# Mutating an antibody Fv against a bacterial acetyltransferase

Target, a bacterial acetyltransferase: MENIKIKKADLEDLELVGNLFNKYRIFYGQDSNLESSKKFIEERMVHNESVIFIIMKDSIIPLGFVQLYPSFSSVSMKRIWILNDLYVEESARKKGIGKSLMNKAKEFAFETGAKGLTLSTAIDNTTAQKLYEQSGYKRNEMFYHYSYFF

Starting antibody Fv: VH: QVQLPESGPRLVKPSETLSLTCSVSGESINDDLVLWTWIRQHPGKGLEWIGNINFAGQTNYSPSLKTRLTISIDTSKNQFYLRLNSATAADTAVYYCAREGLLLGKDNTLHLVIGVWGQGTTVTVSS VL: DIVMTQSPLSLPVTPGEPASISCRSSQSLVDSDGDNSLDWYLQKPGQSPQLLIYLASSRASGVPDRFSGSGSGTYFTLKISRVEAEDVGVYYCMQSLQVPRTFGQGTKVEIK

Computed backbone of the complex, before any changes:
């Protein structure tokens, strides 16, 4: 019996996902704020604004998560899933956990009839870039991306 | 230093509920990389893993005990608990609580070890 | 459930001599990483069990190097190169590949 499994997270998993999300934010240079992290995840779950998969050892040790945001391609008139967050516990890295979560995201996107998945990664994150390219993602250089902030 | 004293009644009558408390000191029980674990040792026999619980209250139970077994946790008291309903003489044992942790810093291993054990408490189920 | 079988169940020893304990599992203990999810515990007289070896061959912190573990798949061995008086007790193997965790029956090591 395999002791590492992936589950689509729901509100019963909020404590585990909230903890992982807080660690994810710390990894990206933010201060720890567990209560805000849980609140953010809860709001996404309650409003059906994301899909989260959590990978666990022995059903209850959280090792990592992936969060997908829904989007669309208007030209293709199809669903697109944005793979926005991928985090693996430091002690569990380089054991295929990230690849397993990405495969689950790909399976889910296919099952929903999506055109595909999109993601972004930092230019200097060569480890993540290698993972995505080995998983079949292609870097898109055809568009400028603009932001306006308040 | 982490310590895991067990406490509770040492004598339980048949058909009643066996209830034990593990008080964790030296470490917060609120750790998502640790499973808090119950193990027992029957007289003249070996060790039997009973079940474990994470900080959020999710559990794994031994299938042979699952229908009678409840493990729970109270992070505000830094304690976790064992309840075994409908006790019989076969439940007479030394009961240990333990810390079951994921190996940190080891090259990409996801292996849990039972690294810290309580001193154990003897529970006798008898009329 | 994975059944763990130890041999011998009783092992009288003379201090200074080697000792060897075997453990068999009813199915392979190799995990998805290729590691053997097999641990060894020692319960000295009057004490709680303590971790001795993990992942078949890695010594826990503070464990003397006279203790060594080996094996793979379904057959594992714990060896003590030179038994000392403090090594008496009951030795258990345990698989942690899956839930429920299961122990061998134990091997009682005692001085002749």

The site centred on the target's strand residues Ile60, Ile61 and Pro62, with Lys57 and the Asp58 loop nearby. On one side lay a helix bearing Glu15, Leu16, Asn19 and Lys23, and on the other a patch of Leu63, Ala92 and Lys95. Heavy CDR-H1 and CDR-H2 covered the strand and helix, CDR-H3 reached the patch, and the light chain met Asn3, Asp58 and Lys95.

All structures and outcomes here were computed, not measured. Numbering is sequential along each chain, and each round was built on the incumbent, the best design up to that point.

## Round 1: heavy L33N + L110D

Once heavy L33N + L110D was introduced, the Fv became a far weaker binder by prediction. Heavy Leu33 in CDR-H1 had rested against target Glu89, and heavy Leu110 in CDR-H3 against Leu63, Ala92 and Lys95. The variant had no reliable pose. Burying a carboxylate beside leucine and alanine is costly even with a lysine nearby, but either mutation could have been responsible.

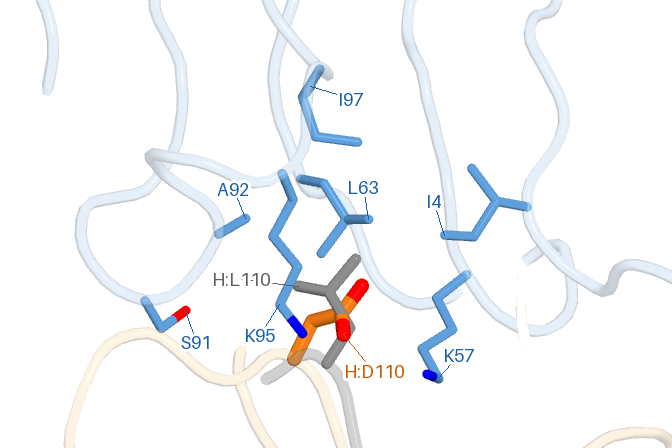
Heavy L110D near target Leu63, Ala92 and Lys95, with the old side chain gray, the new one orange and target residues blue. In every panel, a dashed line is a polar contact in that particular model; the text counts only contacts that most of the models share.

## Round 2: heavy Q58L + L104M

Applied to the incumbent, heavy Q58L + L104M was predicted to disfavor binding. Heavy Leu58 in CDR-H2 lay against target Leu16 and Ile60 just as the glutamine had, so its extra hydrophobicity found no new partner. Heavy Met104 lost the leucine's faint contact with Ser91, and heavy Asn60 stopped packing against Ile60. These small losses may explain the drop.

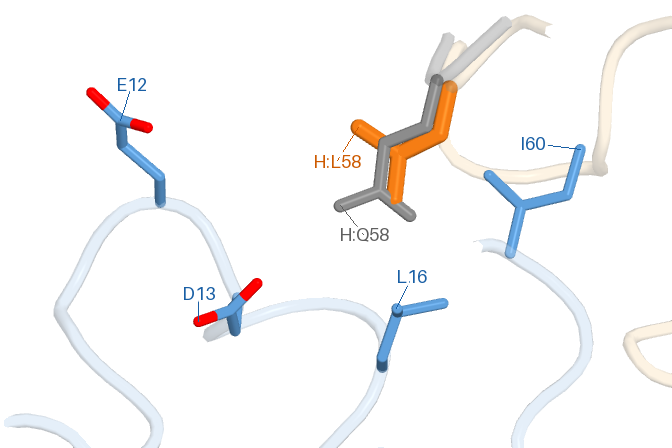
Heavy Q58L beside target Asp13, Leu16 and Ile60.

## Round 3: heavy L35K + L102V

In silico, heavy L35K + L102V sharply lowered affinity for the target. Heavy Leu35 had sat on target Ile60 and Ile61, while heavy Leu102 only grazed Lys57, Leu63 and Ser91. No dependable complex emerged. A lysine against isoleucines and close to Lys57 looked unfavorable, although the shorter valine may also have mattered.

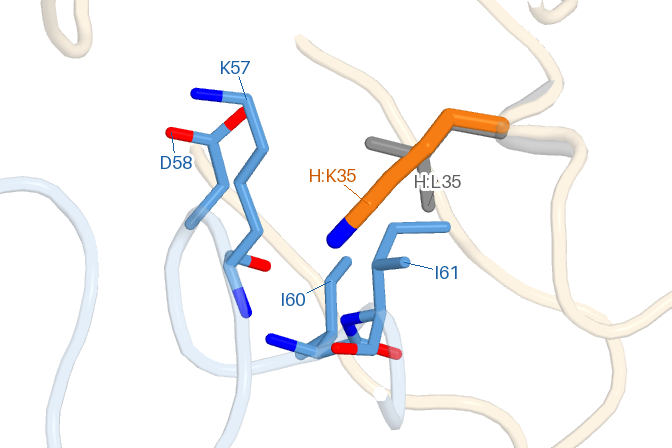
Heavy L35K, laid onto the earlier design's pose, near target Lys57, Ile60 and Ile61.

## Round 4: heavy Q58R + N108P

Upon heavy Q58R + N108P, the modelled complex formed about as readily as before. Heavy Arg58 kept the packing on target Leu16 and Ile60, and added a salt bridge to Asp13 and hydrogen bonds to the Glu12 and Ser59 backbone. However, it came near the like charge of Lys7.

Heavy Pro108 kept the backbone hydrogen bond to Lys95 without the packing, and heavy Asn60 lost its hold on Asp58 and Ile60. Gains and losses plausibly cancelled, and the starting design stayed the incumbent.

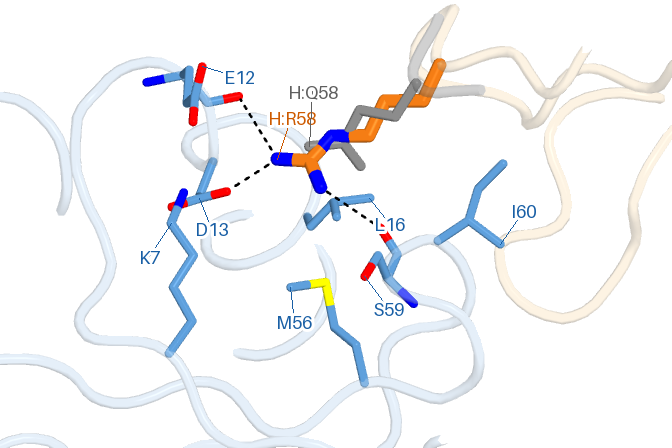
Heavy Q58R among target Lys7, Glu12, Asp13, Ser59 and Ile60.

## Round 5: heavy D32F + L102V

Relative to the incumbent, heavy D32F + L102V greatly weakened the predicted association. Heavy Asp32 had hydrogen-bonded to target Asn19, paired with Lys23 and touched Pro62, while lying close to the like-charged Glu89. Phenylalanine cannot supply those polar bonds and may have been too bulky. With no trustworthy pose, and L102V present again, the cause stayed open.

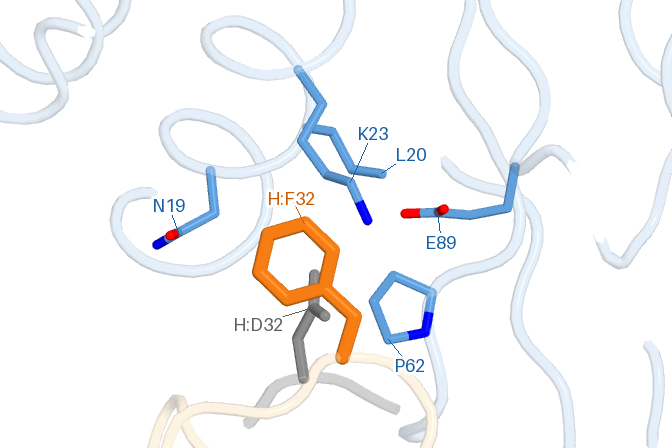
Heavy D32F near target Asn19, Lys23, Pro62 and Glu89.

## Round 6: heavy N60D + L104K

Set against the incumbent, the heavy N60D + L104K variant showed far inferior predicted binding. Heavy Asn60 had hydrogen-bonded to the backbone of target Asp58 and leaned on Ile60. Aspartate lacks the amide donor and would bring a negative charge toward Asp58. That was a plausible cause, but the variant could not be placed with confidence, and heavy Lys104 added a charge of its own.

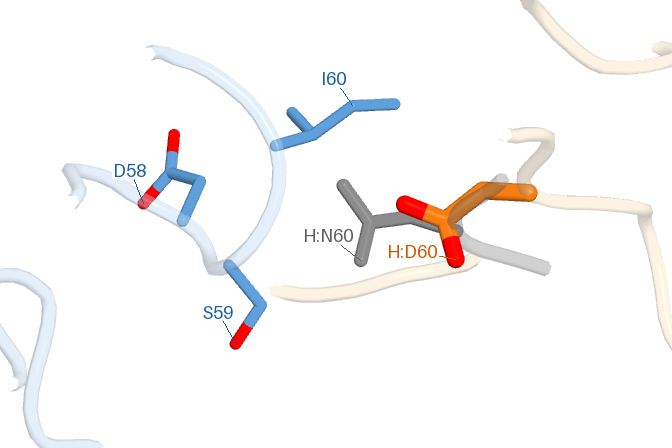
Heavy N60D beside target Asp58, Ser59 and Ile60.

## Round 7: heavy L35I + L110F

With heavy L35I + L110F introduced, the Fv became a much weaker predicted binder and lacked a credible pose. Both side chains remained hydrophobic, yet isoleucine branches closer to the backbone and phenylalanine is larger and flat. This suggested that shape mattered at target Ile60 and Ile61, at the Leu63 patch, or at both.

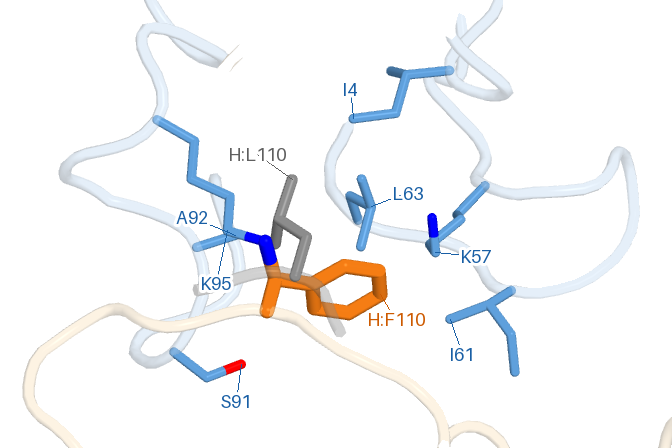
Heavy L110F near target Leu63, Ala92 and Lys95.

## Round 8: heavy T59A + L102I

Applied to the incumbent, heavy T59A + L102I strongly disfavored binding in the model, leaving no reliable pose. Heavy Thr59 had only brushed target Ile60, and heavy Leu102 was similarly peripheral, so the contacts did not explain the result. Every variant with a beta-branched residue at heavy 102 fared badly, which might reflect CDR-H3 conformation, but each carried another mutation.

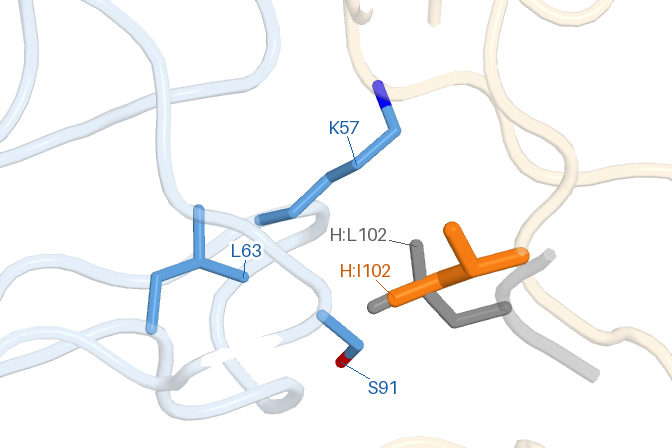
Heavy L102I near target Lys57, Leu63 and Ser91.

## Round 9: heavy D32S + N108D

In silico, heavy D32S + N108D raised affinity for the target. Heavy Ser32 gave up the Asn19 hydrogen bond and traded the Lys23 salt bridge for a hydrogen bond, while staying against Pro62. It also removed the negative charge beside Glu89, and a small neutral hydroxyl probably suited these mixed charges better.

Heavy Asp108 made no persistent contact, whereas the asparagine had engaged Lys95. The serine thus offered the clearer explanation, though it was not tested alone. Both mutations were carried forward.

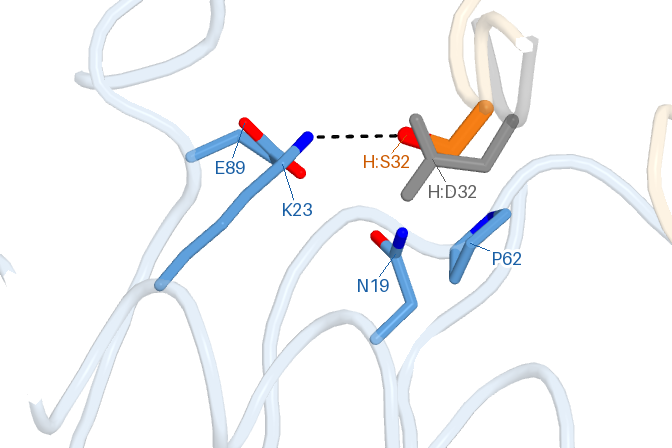
Heavy D32S among target Asn19, Lys23, Pro62 and Glu89.

## Round 10: heavy F55L + light D33E

Upon heavy F55L + light D33E, the complex was predicted to form less readily. In the incumbent, heavy Phe55 in CDR-H2 spanned target Leu16, Asn19 and Pro62. Leucine reached only Glu15 and Leu16, and heavy Gln58 slipped off Leu16.

Light Glu33 formed a salt bridge to Lys95, where the aspartate had by then no stable contact. Heavy Ala56 also gained packing on Leu16, and heavy Leu110 on Lys57. These additions apparently did not repay the loss of the ring.

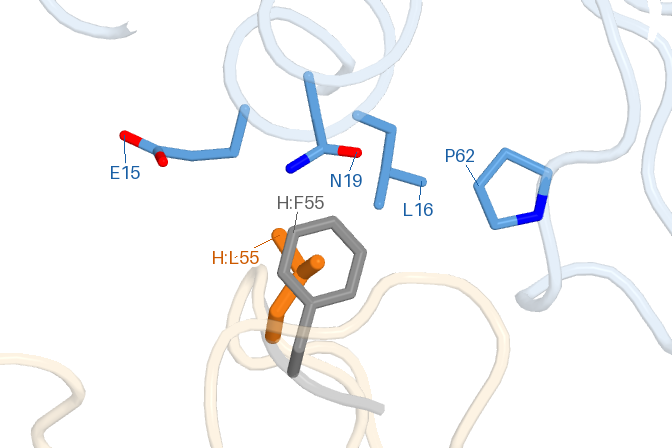
Heavy F55L against target Glu15, Leu16, Asn19 and Pro62.

## Round 11: heavy N54G + Q58E

Relative to the incumbent, heavy N54G + Q58E weakened the computed association. Heavy Asn54 had packed against target Ile60 and hydrogen-bonded to its backbone, but glycine scarcely reached it. Heavy Glu58 kept Ile60, lost Leu16 and placed a negative charge near Asp13. Both mutations could reasonably have contributed.

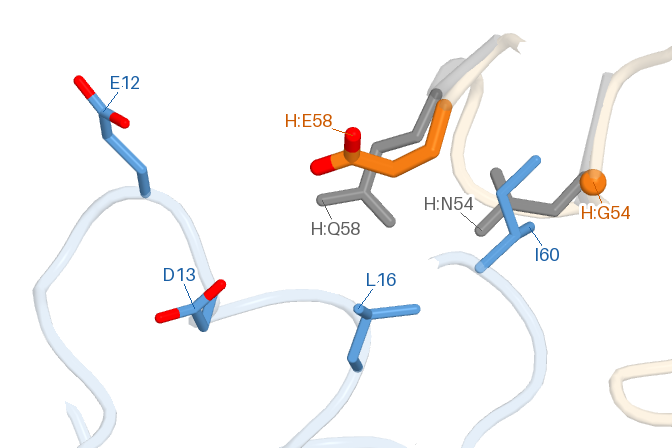
Heavy N54G + Q58E near target Asp13, Leu16 and Ile60.

## Round 12: heavy S32D + F55Y

Compared with the incumbent, the heavy S32D + F55Y variant had far inferior predicted binding. Heavy Asp32 recovered its bonds to target Asn19 and Lys23, along with the unfavorable approach to Glu89. Heavy Tyr55 touched Glu15 and Leu16 but lost Asn19 and Pro62, just as leucine had. The added hydroxyl may have displaced the ring, compounding the return of the charge clash.

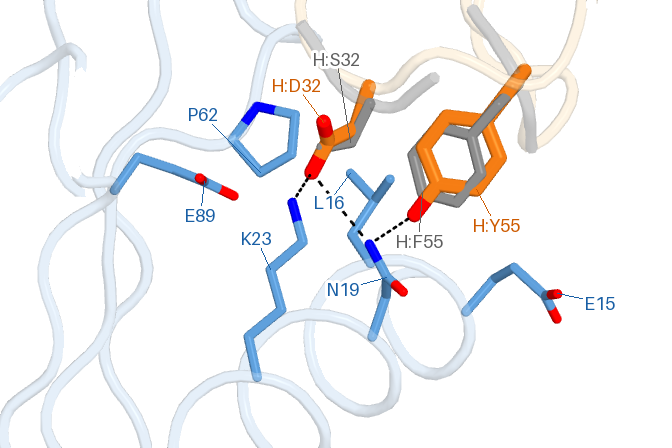
Heavy S32D + F55Y near target Leu16, Asn19, Lys23, Pro62 and Glu89.

## Round 13: heavy N54Y + T109E

Once heavy N54Y + T109E was introduced, the Fv became a far weaker binder in the model, with no convincing pose. Tyrosine was probably too large to reproduce heavy Asn54's close approach to the target Ile60 backbone. Heavy Thr109 in CDR-H3 had no lasting contact, though an indirect effect of the glutamate could not be excluded.

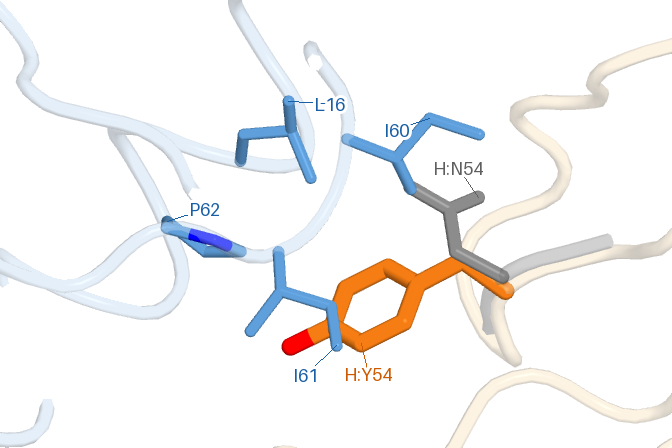
Heavy N54Y near target Leu16, Ile60, Ile61 and Pro62.

## Round 14: heavy Q58R + N60F

Applied to the incumbent, heavy Q58R + N60F was predicted to favor binding. Heavy Arg58 again paired with target Asp13 and hydrogen-bonded to the Ser59 backbone, keeping Ile60 but losing Leu16 and lying near Lys7. Heavy Phe60 exchanged the asparagine's hydrogen bond to the Asp58 backbone for packing on Ile60. Light Arg101 lost its salt bridge to Asp58.

In round 4, Arg58 had come with the loss of heavy Asn60's contacts, so the ring may have filled that gap. The background and partner mutation differed, however, so neither change earned sole credit. Both were kept.

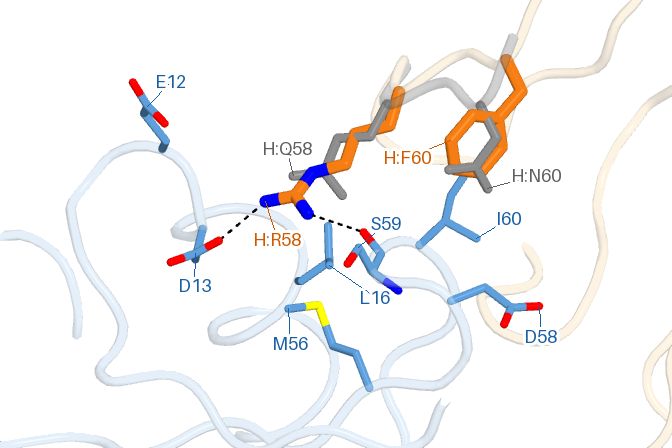
Heavy Q58R + N60F near target Asp13, Asp58, Ser59 and Ile60.

## The resulting design

The best design overall carried heavy D32S + Q58R + N60F + N108D: VH: QVQLPESGPRLVKPSETLSLTCSVSGESINDSLVLWTWIRQHPGKGLEWIGNINFAGRTFYSPSLKTRLTISIDTSKNQFYLRLNSATAADTAVYYCAREGLLLGKDDTLHLVIGVWGQGTTVTVSS VL: DIVMTQSPLSLPVTPGEPASISCRSSQSLVDSDGDNSLDWYLQKPGQSPQLLIYLASSRASGVPDRFSGSGSGTYFTLKISRVEAEDVGVYYCMQSLQVPRTFGQGTKVEIK

Its predicted binding was far better than that of the start, with a confidently modelled interface. In that model, heavy Ser32 hydrogen-bonded to target Asn19, Lys23 and Glu89, and heavy Asp108 made a backbone hydrogen bond to Lys95. Light-chain contact had dwindled to Gln98 against target Met1.

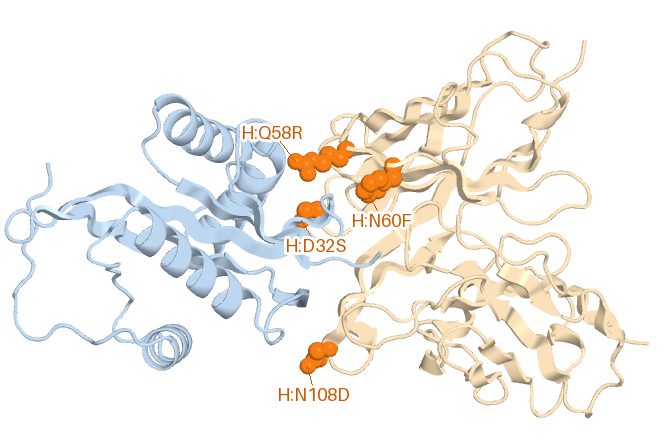
The final complex, with the target pale blue, the binder pale orange and side chains that differ from the start as orange spheres.

## What this target wants from a binder

The predictions favored surrounding target Ile60 with heavy Leu35, Asn54, Arg58 and Phe60, combining hydrophobic packing with a backbone hydrogen bond and a salt bridge to Asp13. They also favored a small neutral hydroxyl at heavy 32 between Lys23 and Glu89, phenylalanine at heavy 55 across Leu16, Asn19 and Pro62, and leucine at heavy 110 on the Leu63 patch.

They disfavored acids at heavy 32, 58 and 60, each near a target carboxylate, along with charged or reshaped replacements for heavy Leu35 and Leu110. Variants that replaced heavy Asn54, Phe55 or Leu102 also fared worse. Because every round paired mutations, these preferences remain inferences about individual positions.